The target is a peptidyl-prolyl cis-trans isomerase from Nitrospirota.

Target sequence: MTRLGGMIGMSALAFGLLVQGAWAGESAKGGKPRVSDGKQVSLEYTLTLDKKTVLESNVGKEPMTYTQGAHEIVPGLEKAMEGLAIGDKKHVEVKPADGYGEVDPKAFQEVKKSQIPEQAWKVGTQLEAKSPDGQSMFPRVAEVKPDTIVLDFNHPLAGKTLFFDIKVLDVRPAAKKPS

Starting binder sequence: SDREERGKEFLIALNRIVQEYLDAEGDEERREELFREFLRIVLDFVAEAERRGEEEDFAELFRMVREAKETGDDRRLFQAYIDGFEIREGSDPQ

In silico complex, binder last:
Amino acid sequence: MTRLGGMIGMSALAFGLLVQGAWAGESAKGGKPRVSDGKQVSLEYTLTLDKKTVLESNVGKEPMTYTQGAHEIVPGLEKAMEGLAIGDKKHVEVKPADGYGEVDPKAFQEVKKSQIPEQAWKVGTQLEAKSPDGQSMFPRVAEVKPDTIVLDFNHPLAGKTLFFDIKVLDVRPAAKKPS
Amino acid sequence: SDREERGKEFLIALNRIVQEYLDAEGDEERREELFREFLRIVLDFVAEAERRGEEEDFAELFRMVREAKETGDDRRLFQAYIDGFEIREGSDPQ
Repeated sequence: MTRLGGMIGMSALAFGLLVQGAWAGESAKGGKPRVSDGKQVSLEYTLTLDKKTVLESNVGKEPMTYTQGAHEIVPGLEKAMEGLAIGDKKHVEVKPADGYGEVDPKAFQEVKKSQIPEQAWKVGTQLEAKSPDGQSMFPRVAEVKPDTIVLDFNHPLAGKTLFFDIKVLDVRPAAKKPS
Repeated sequence: SDREERGKEFLIALNRIVQEYLDAEGDEERREELFREFLRIVLDFVAEAERRGEEEDFAELFRMVREAKETGDDRRLFQAYIDGFEIREGSDPQ
């Protein structure tokens, strides 16, 4: 559920839904299960920017699991996952409109230096604050002025084209009775 | 979404008031006006969110407002926005 801070506090890595499902023996129906709305999908991925800079990857680590159609991953990736089966690999380019959005100029906020620890008066420092909905926000220092600091509340990947290399590890029906 | 956009505009308005408040050091009348404006903005947002059935989406804000009403300590709510930011644990300043 998205809270007040969802536009700023959404994490690409925080798919926090635990899904427990019973395997239903779908291999007997003449084909591999395919990604479609309601399915629980597990995947390996490598996310790069500019085709060379690896930003994150779960290869060799715990799989990422999400529910197709539940908007738990960026729209461009979710769209590209439709119809894939276990073992399928795909290279996906996700433009900002289908990723974490364009840079929103309203998300740059100027604050007094007195609100920022002196150690953080440097471009690139990431800060933490609580939003009124209780979620943490993680703005980054974008500019240091004489009396103020400009904070960037955009998602770190706003305005970026994302390149995913994915491999589908598992496709299961949604659990009817989660534990 | 419309809810997300309204939330963003709310936080922007609050930050503007807080910055004007910090700029008004030494001007108690101006600071009192800004504090009252802060409360008005918060209460208007909460009332609108309630009309829209959005209490769960802003549950912490609703809790803080309820607590302020019960204790009579509206200044505590405002002080949370004045207190500012901490360095995120593990961040590497540039």

All structures, and every verdict on binding, are computed rather than measured.

## Design 1: positions 9, 10, 12 and 74

After Glu9→His, Phe10→Thr, Ile12→Val and Asp74→Tyr, predicted binding is far worse than that of the starting design. In the binder's first helix, Glu9 originally forms a salt bridge with target Lys106, and Ile12 rests on target Gln109. The variant cannot be placed reliably, so the cause is unresolved.

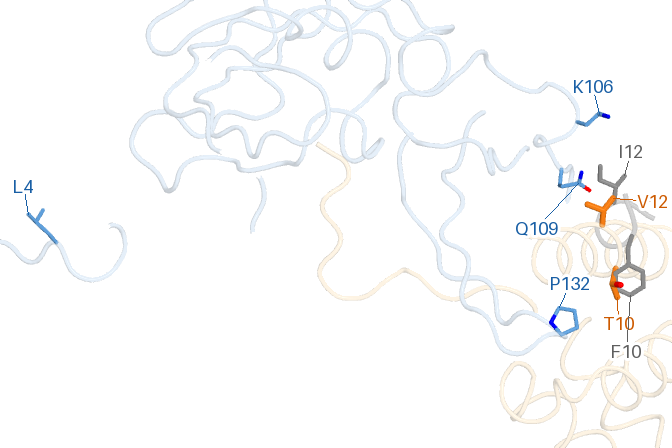
Ile12→Val and Phe10→Thr with target Lys106, Gln109 and Pro132; old side chains are gray, new ones orange and target residues blue. Only one of the repeated predictions is pictured each time, with dashes for its possible hydrogen bonds; some don't hold up in repeat predictions, and the text doesn't count them.

## Design 2: positions 8, 11, 58 and 60

Against the starting design, Lys8→Arg, Leu11→Phe, Phe58→Asn and Glu60→Ser give better predicted binding. The binder shifts, and its residue 11 trades target Pro132 for Ala129, Met137 and Phe153, a nonpolar patch that plausibly suits an aromatic ring. Residue 8 gives up a salt bridge with target Asp104 to lie against Phe153, while Ser60 meets target Pro132. All four substitutions carry forward and share the credit.

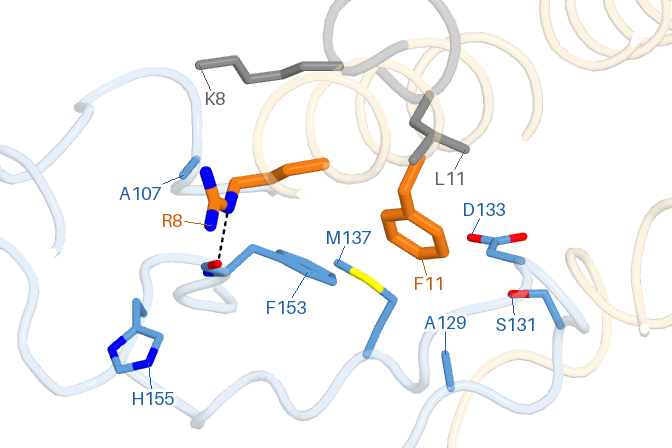
Leu11→Phe and Lys8→Arg with target Ala129, Met137 and Phe153.

## Design 3: positions 85 to 88

Put simply, Phe85→Ala, Glu86→Met, Ile87→Met and Arg88→Tyr are predicted to make the binder stick less tightly than the best design so far. Phe85 covers a hydrophobic patch including target Ile116, Leu127, Ala129 and Leu151, whereas alanine makes no lasting contact. Tyr88 takes over part of that patch as the binder shifts, but the strand's backbone hydrogen bonds to target Gln126 and Glu128 give way to pairing with Lys130, apparently a poor exchange.

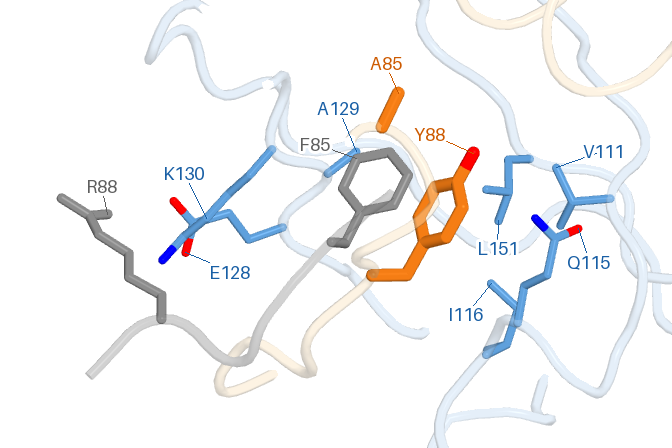
Arg88→Tyr and Phe85→Ala with target Ile116, Ala129 and Leu151, the old binder overlaid on the new pose.

## Design 4: positions 23, 41, 58 and 87

Bearing Asp23→Ala, Ile41→Thr, Asn58→Phe and Ile87→Leu, the binder is predicted to bind far less strongly than design 2. Alanine cannot keep Asp23's salt bridge with target Lys112, and leucine reshapes a strand residue lying against target Gln119 and Ala120. Either could matter, but there is no dependable structure to tell.

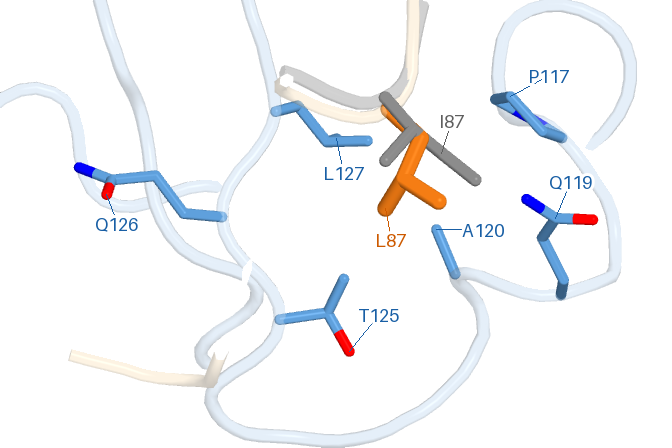
Ile87→Leu with target Pro117, Gln119 and Ala120.

## Design 5: positions 8, 9 and 92

Predicted binding after Arg8→Lys, Glu9→His and Asp92→Pro is better than that of the best design so far. In the binder's tail, Pro92 meets target Phe138 where aspartate had no stable partner; proline's ring generally sits well on an aromatic face. Lys8 lies against target Met137, and His9 grazes target Asp104.

The binder also shifts, placing Ile87 on target Ile116, Leu127 and Ala129, and Phe85 on target Ser131 and Pro132. No single substitution can be credited, and all three carry forward.

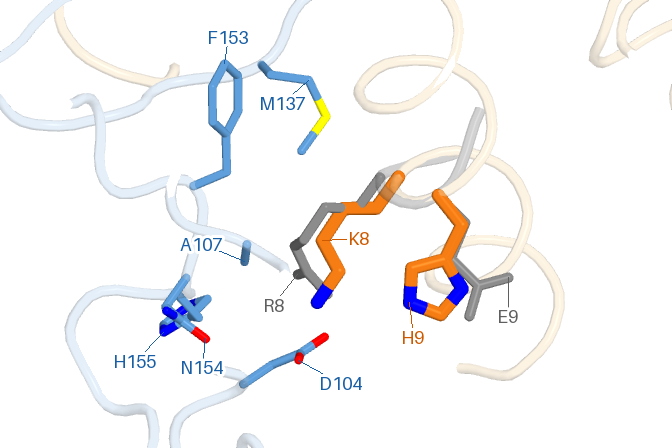
Arg8→Lys and Glu9→His with target Asp104, Met137 and Phe153.

## Design 6: position 8

Against design 5, Lys8→Ala gives roughly equivalent predicted binding. Alanine still touches target Met137, suggesting that lysine's length and charge add little. Lys8 stays.

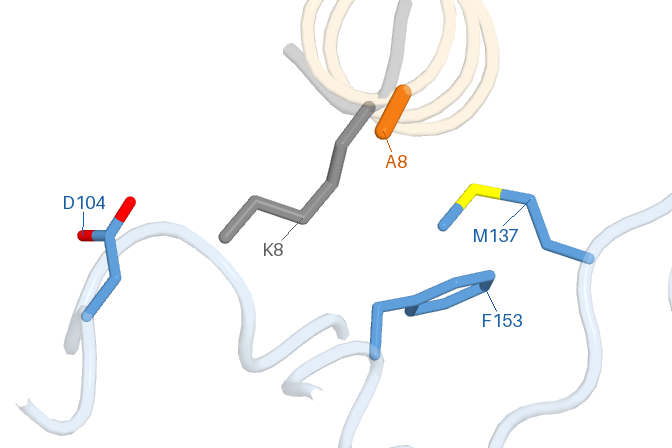
Lys8→Ala with target Asp104, Met137 and Phe153.

## Design 7: positions 12, 61 and 87

Ile12→Ala, Leu61→Lys and Ile87→Val are expected to make the binder stick far less tightly than design 5. Both isoleucines shrink where they meet hydrophobic surface, Ile12 at target Ala107 and Phe153, and Ile87 around target Leu127. Leu61 borders target Asp133. Lost packing is plausible, though no trustworthy complex emerges to confirm it.

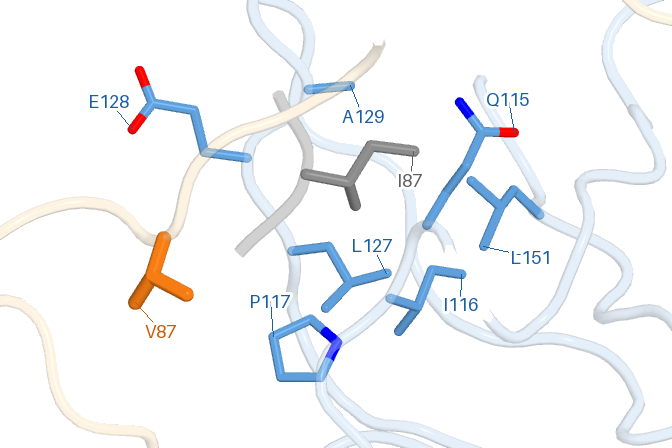
Ile87→Val with target Ile116, Leu127 and Ala129, the variant overlaid on the earlier design's pose.

## Design 8: positions 19, 81 and 92

With Gln19→Glu, Tyr81→Phe and Pro92→Glu, the binder is modelled to bind less strongly than design 5. All three positions keep their packing, but hydrogen bonds disappear between residue 19 and target Gln115, residue 81 and target Asp133, and the backbones of Gly90 and target Gln126. These polar losses may together explain the decline.

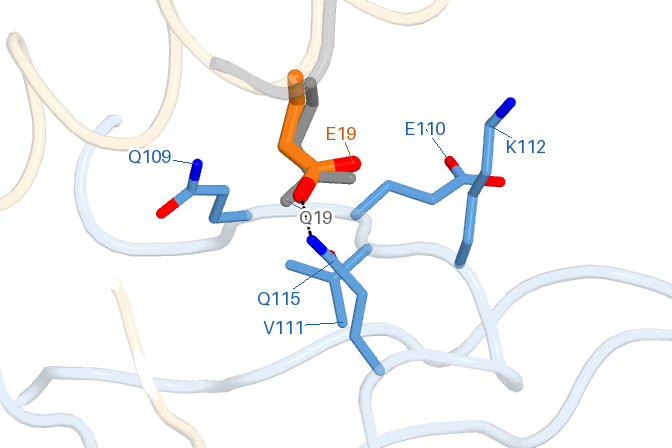
Gln19→Glu with target Val111, Lys112 and Gln115.

## Design 9: positions 12, 61 and 85

Computed binding after Ile12→Val, Leu61→His and Phe85→Gln is far worse than that of the best design so far. The original side chains lie against target Phe153, Asp133 and Pro132, respectively. Smaller or more polar replacements may fit poorly, but the variant's placement is too uncertain to say.

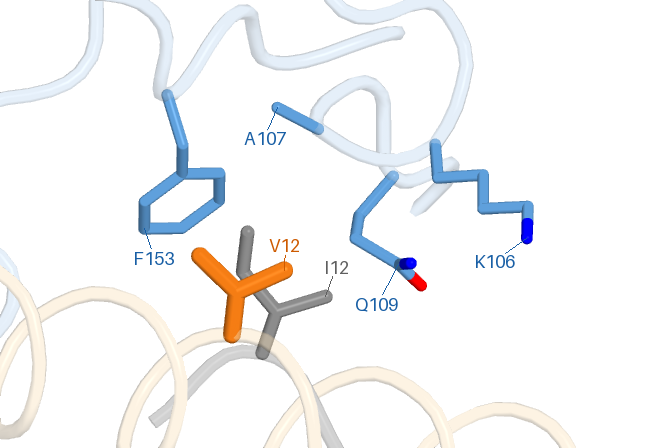
Ile12→Val with target Ala107, Gln109 and Phe153.

## Design 10: positions 19, 22, 86 and 87

Compared with design 5, Gln19→Tyr, Leu22→Met, Glu86→Pro and Ile87→Val give far worse predicted binding. Glu86 pairs with the backbone of target Lys130, and proline, lacking an amide hydrogen, tends to disrupt such strand pairing. Gln19's hydrogen bond to target Gln115 is also at risk. Without a reliable complex, both explanations are conjecture.

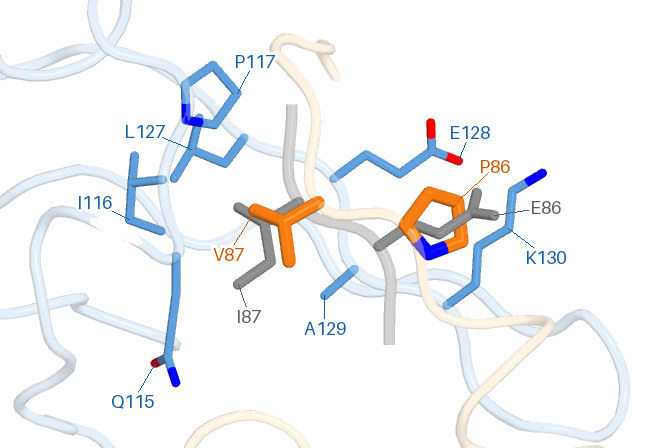
Ile87→Val and Glu86→Pro with target Leu127, Ala129 and Lys130.

## Design 11: position 15

Put simply, Asn15→Leu is predicted to make the binder stick more tightly than design 5. Asparagine only brushes target Val111, whereas leucine reaches from the first helix to target Gln109, Val111 and Phe153. Filling this largely nonpolar gap probably accounts for the gain. Leu15 carries forward.

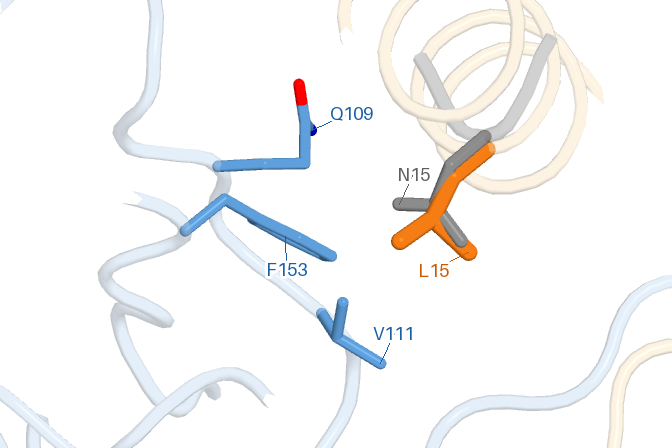
Asn15→Leu with target Gln109, Val111 and Phe153.

## Design 12: position 16

Bearing Arg16→Asn, the binder is expected to bind about as strongly as design 11. Both side chains rest on target Gln109. Asparagine adds a hydrogen bond to it, perhaps worth little because water can supply the same. Arg16 stays.

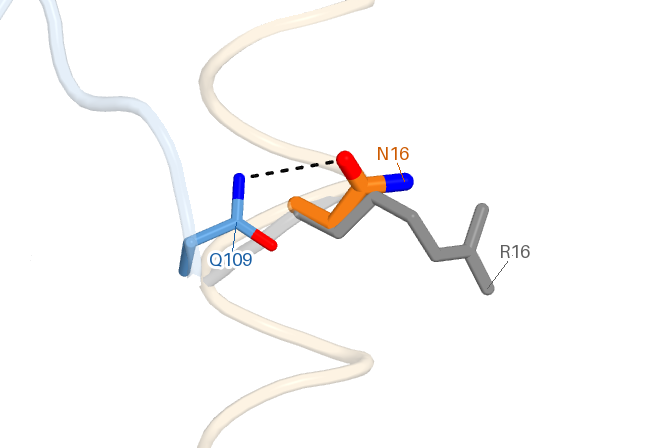
Arg16→Asn with target Gln109.

## Design 13: positions 87, 90 and 92

Predicted binding after Ile87→Phe, Gly90→Ala and Pro92→Glu is on par with that of the best design so far. Phe87 remains on the hydrophobic patch, reaching target Leu151, and Ala90 keeps the backbone bond to target Gln126 while touching Leu127. The tail, however, leaves target Phe138. Gains and losses may cancel, and none of the three is kept.

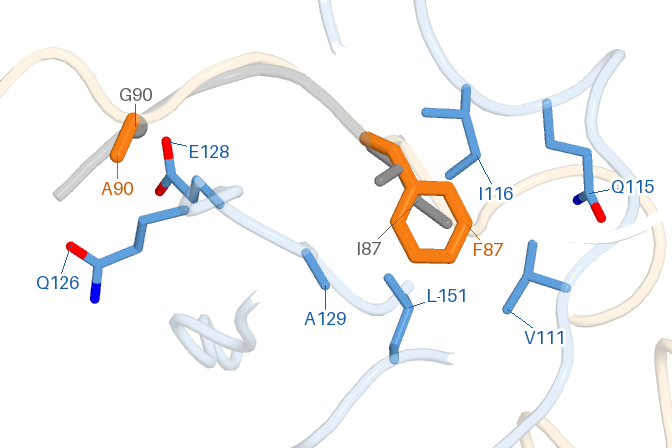
Ile87→Phe and Gly90→Ala with target Ile116, Gln126 and Leu151.

## Design 14: positions 10, 11 and 89

Against design 11, Phe10→Asp, Phe11→Ser and Glu89→His give worse predicted binding. Of Phe11's broad footprint, serine retains only target Met137, and new contacts near the target's N-terminus apparently do not compensate. Residue 10 stays peripheral and residue 89 still touches target Ala120, so the missing ring at 11 is a likely, though not isolated, cause.

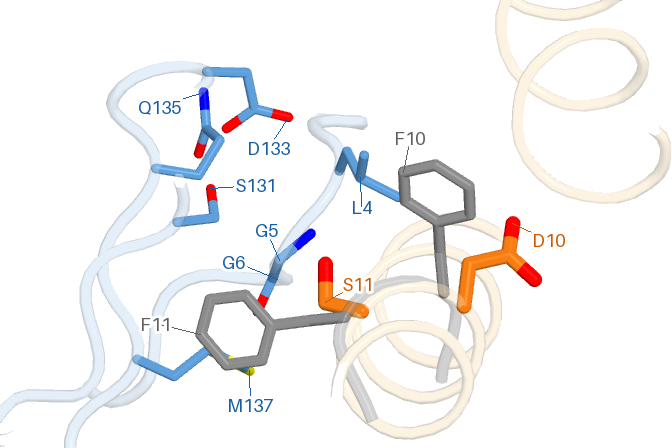
Phe11→Ser and Phe10→Asp with target Leu4, Gly5 and Met137.

## Design 15: position 11

Phe11→Tyr is predicted to leave the binder sticking much as design 11 does. Tyrosine gains a hydrogen bond to target Asp133 but loses contact with Ala129, Lys130 and Phe153, seemingly an even trade. Phe11 stays.

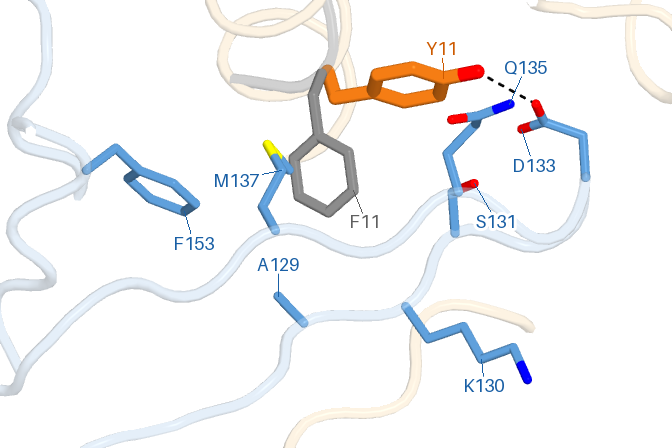
Phe11→Tyr with target Asp133, Met137 and Phe153.

## Design 16: position 8

Bearing Lys8→Leu, the binder has about the same predicted binding strength as design 11. Leucine keeps the contact with target Phe153 and adds Met137 without evident benefit, again suggesting a tolerant position. Lys8 stays.

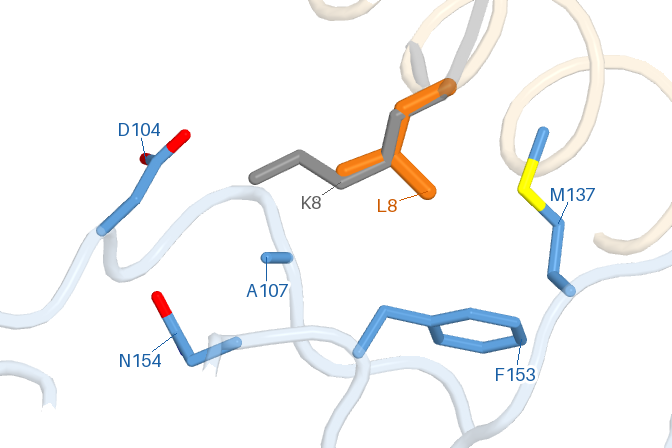
Lys8→Leu with target Met137 and Phe153.

## What the predictions favor

The best overall is design 11, predicted to bind far better than the start through a confidently modelled interface. It carries Glu9→His, Leu11→Phe, Asn15→Leu, Phe58→Asn, Glu60→Ser and Asp92→Pro.

Final sequence: SDREERGKHFFIALLRIVQEYLDAEGDEERREELFREFLRIVLDFVAEAERRGEEEDNASLFRMVREAKETGDDRRLFQAYIDGFEIREGSPPQ

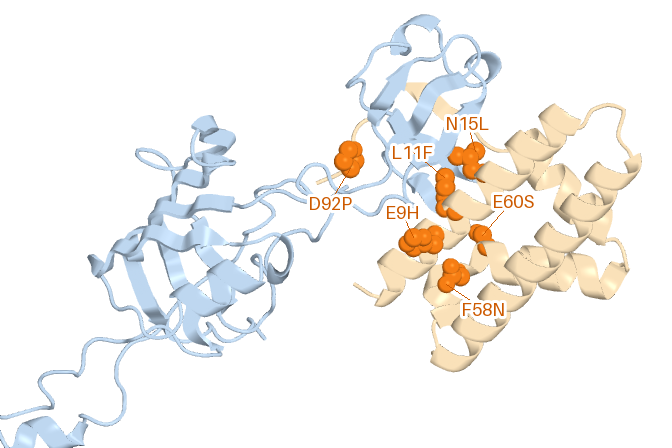
The final complex, with the target pale blue, the binder pale orange and side chains that differ from the start as orange spheres.

The predictions favor a nonpolar face on the binder's first helix, covering target Val111, Met137 and Phe153: an aromatic ring at 11, isoleucine at 12 and leucine at 15, the only gain traced to a single substitution. They also favor a strand at 86 to 88 that, with Gly90, pairs with the backbone of target Lys130, Glu128 and Gln126. Binder position 87 suits a bulky hydrophobe such as isoleucine or phenylalanine, and proline at 92 suits target Phe138.

Around this core, the favored design has Gln19, Asp23 and Tyr81 making polar links to target Gln115, Lys112 and Asp133, respectively, and Phe85 against target Pro132. Binder positions 8 and 16 tolerate the single substitutions tried. The predictions discourage small or polar replacements for the hydrophobes at 11, 12, 85 and 87, proline within the strand, and removal of the polar links, although each warning rests on combined substitutions.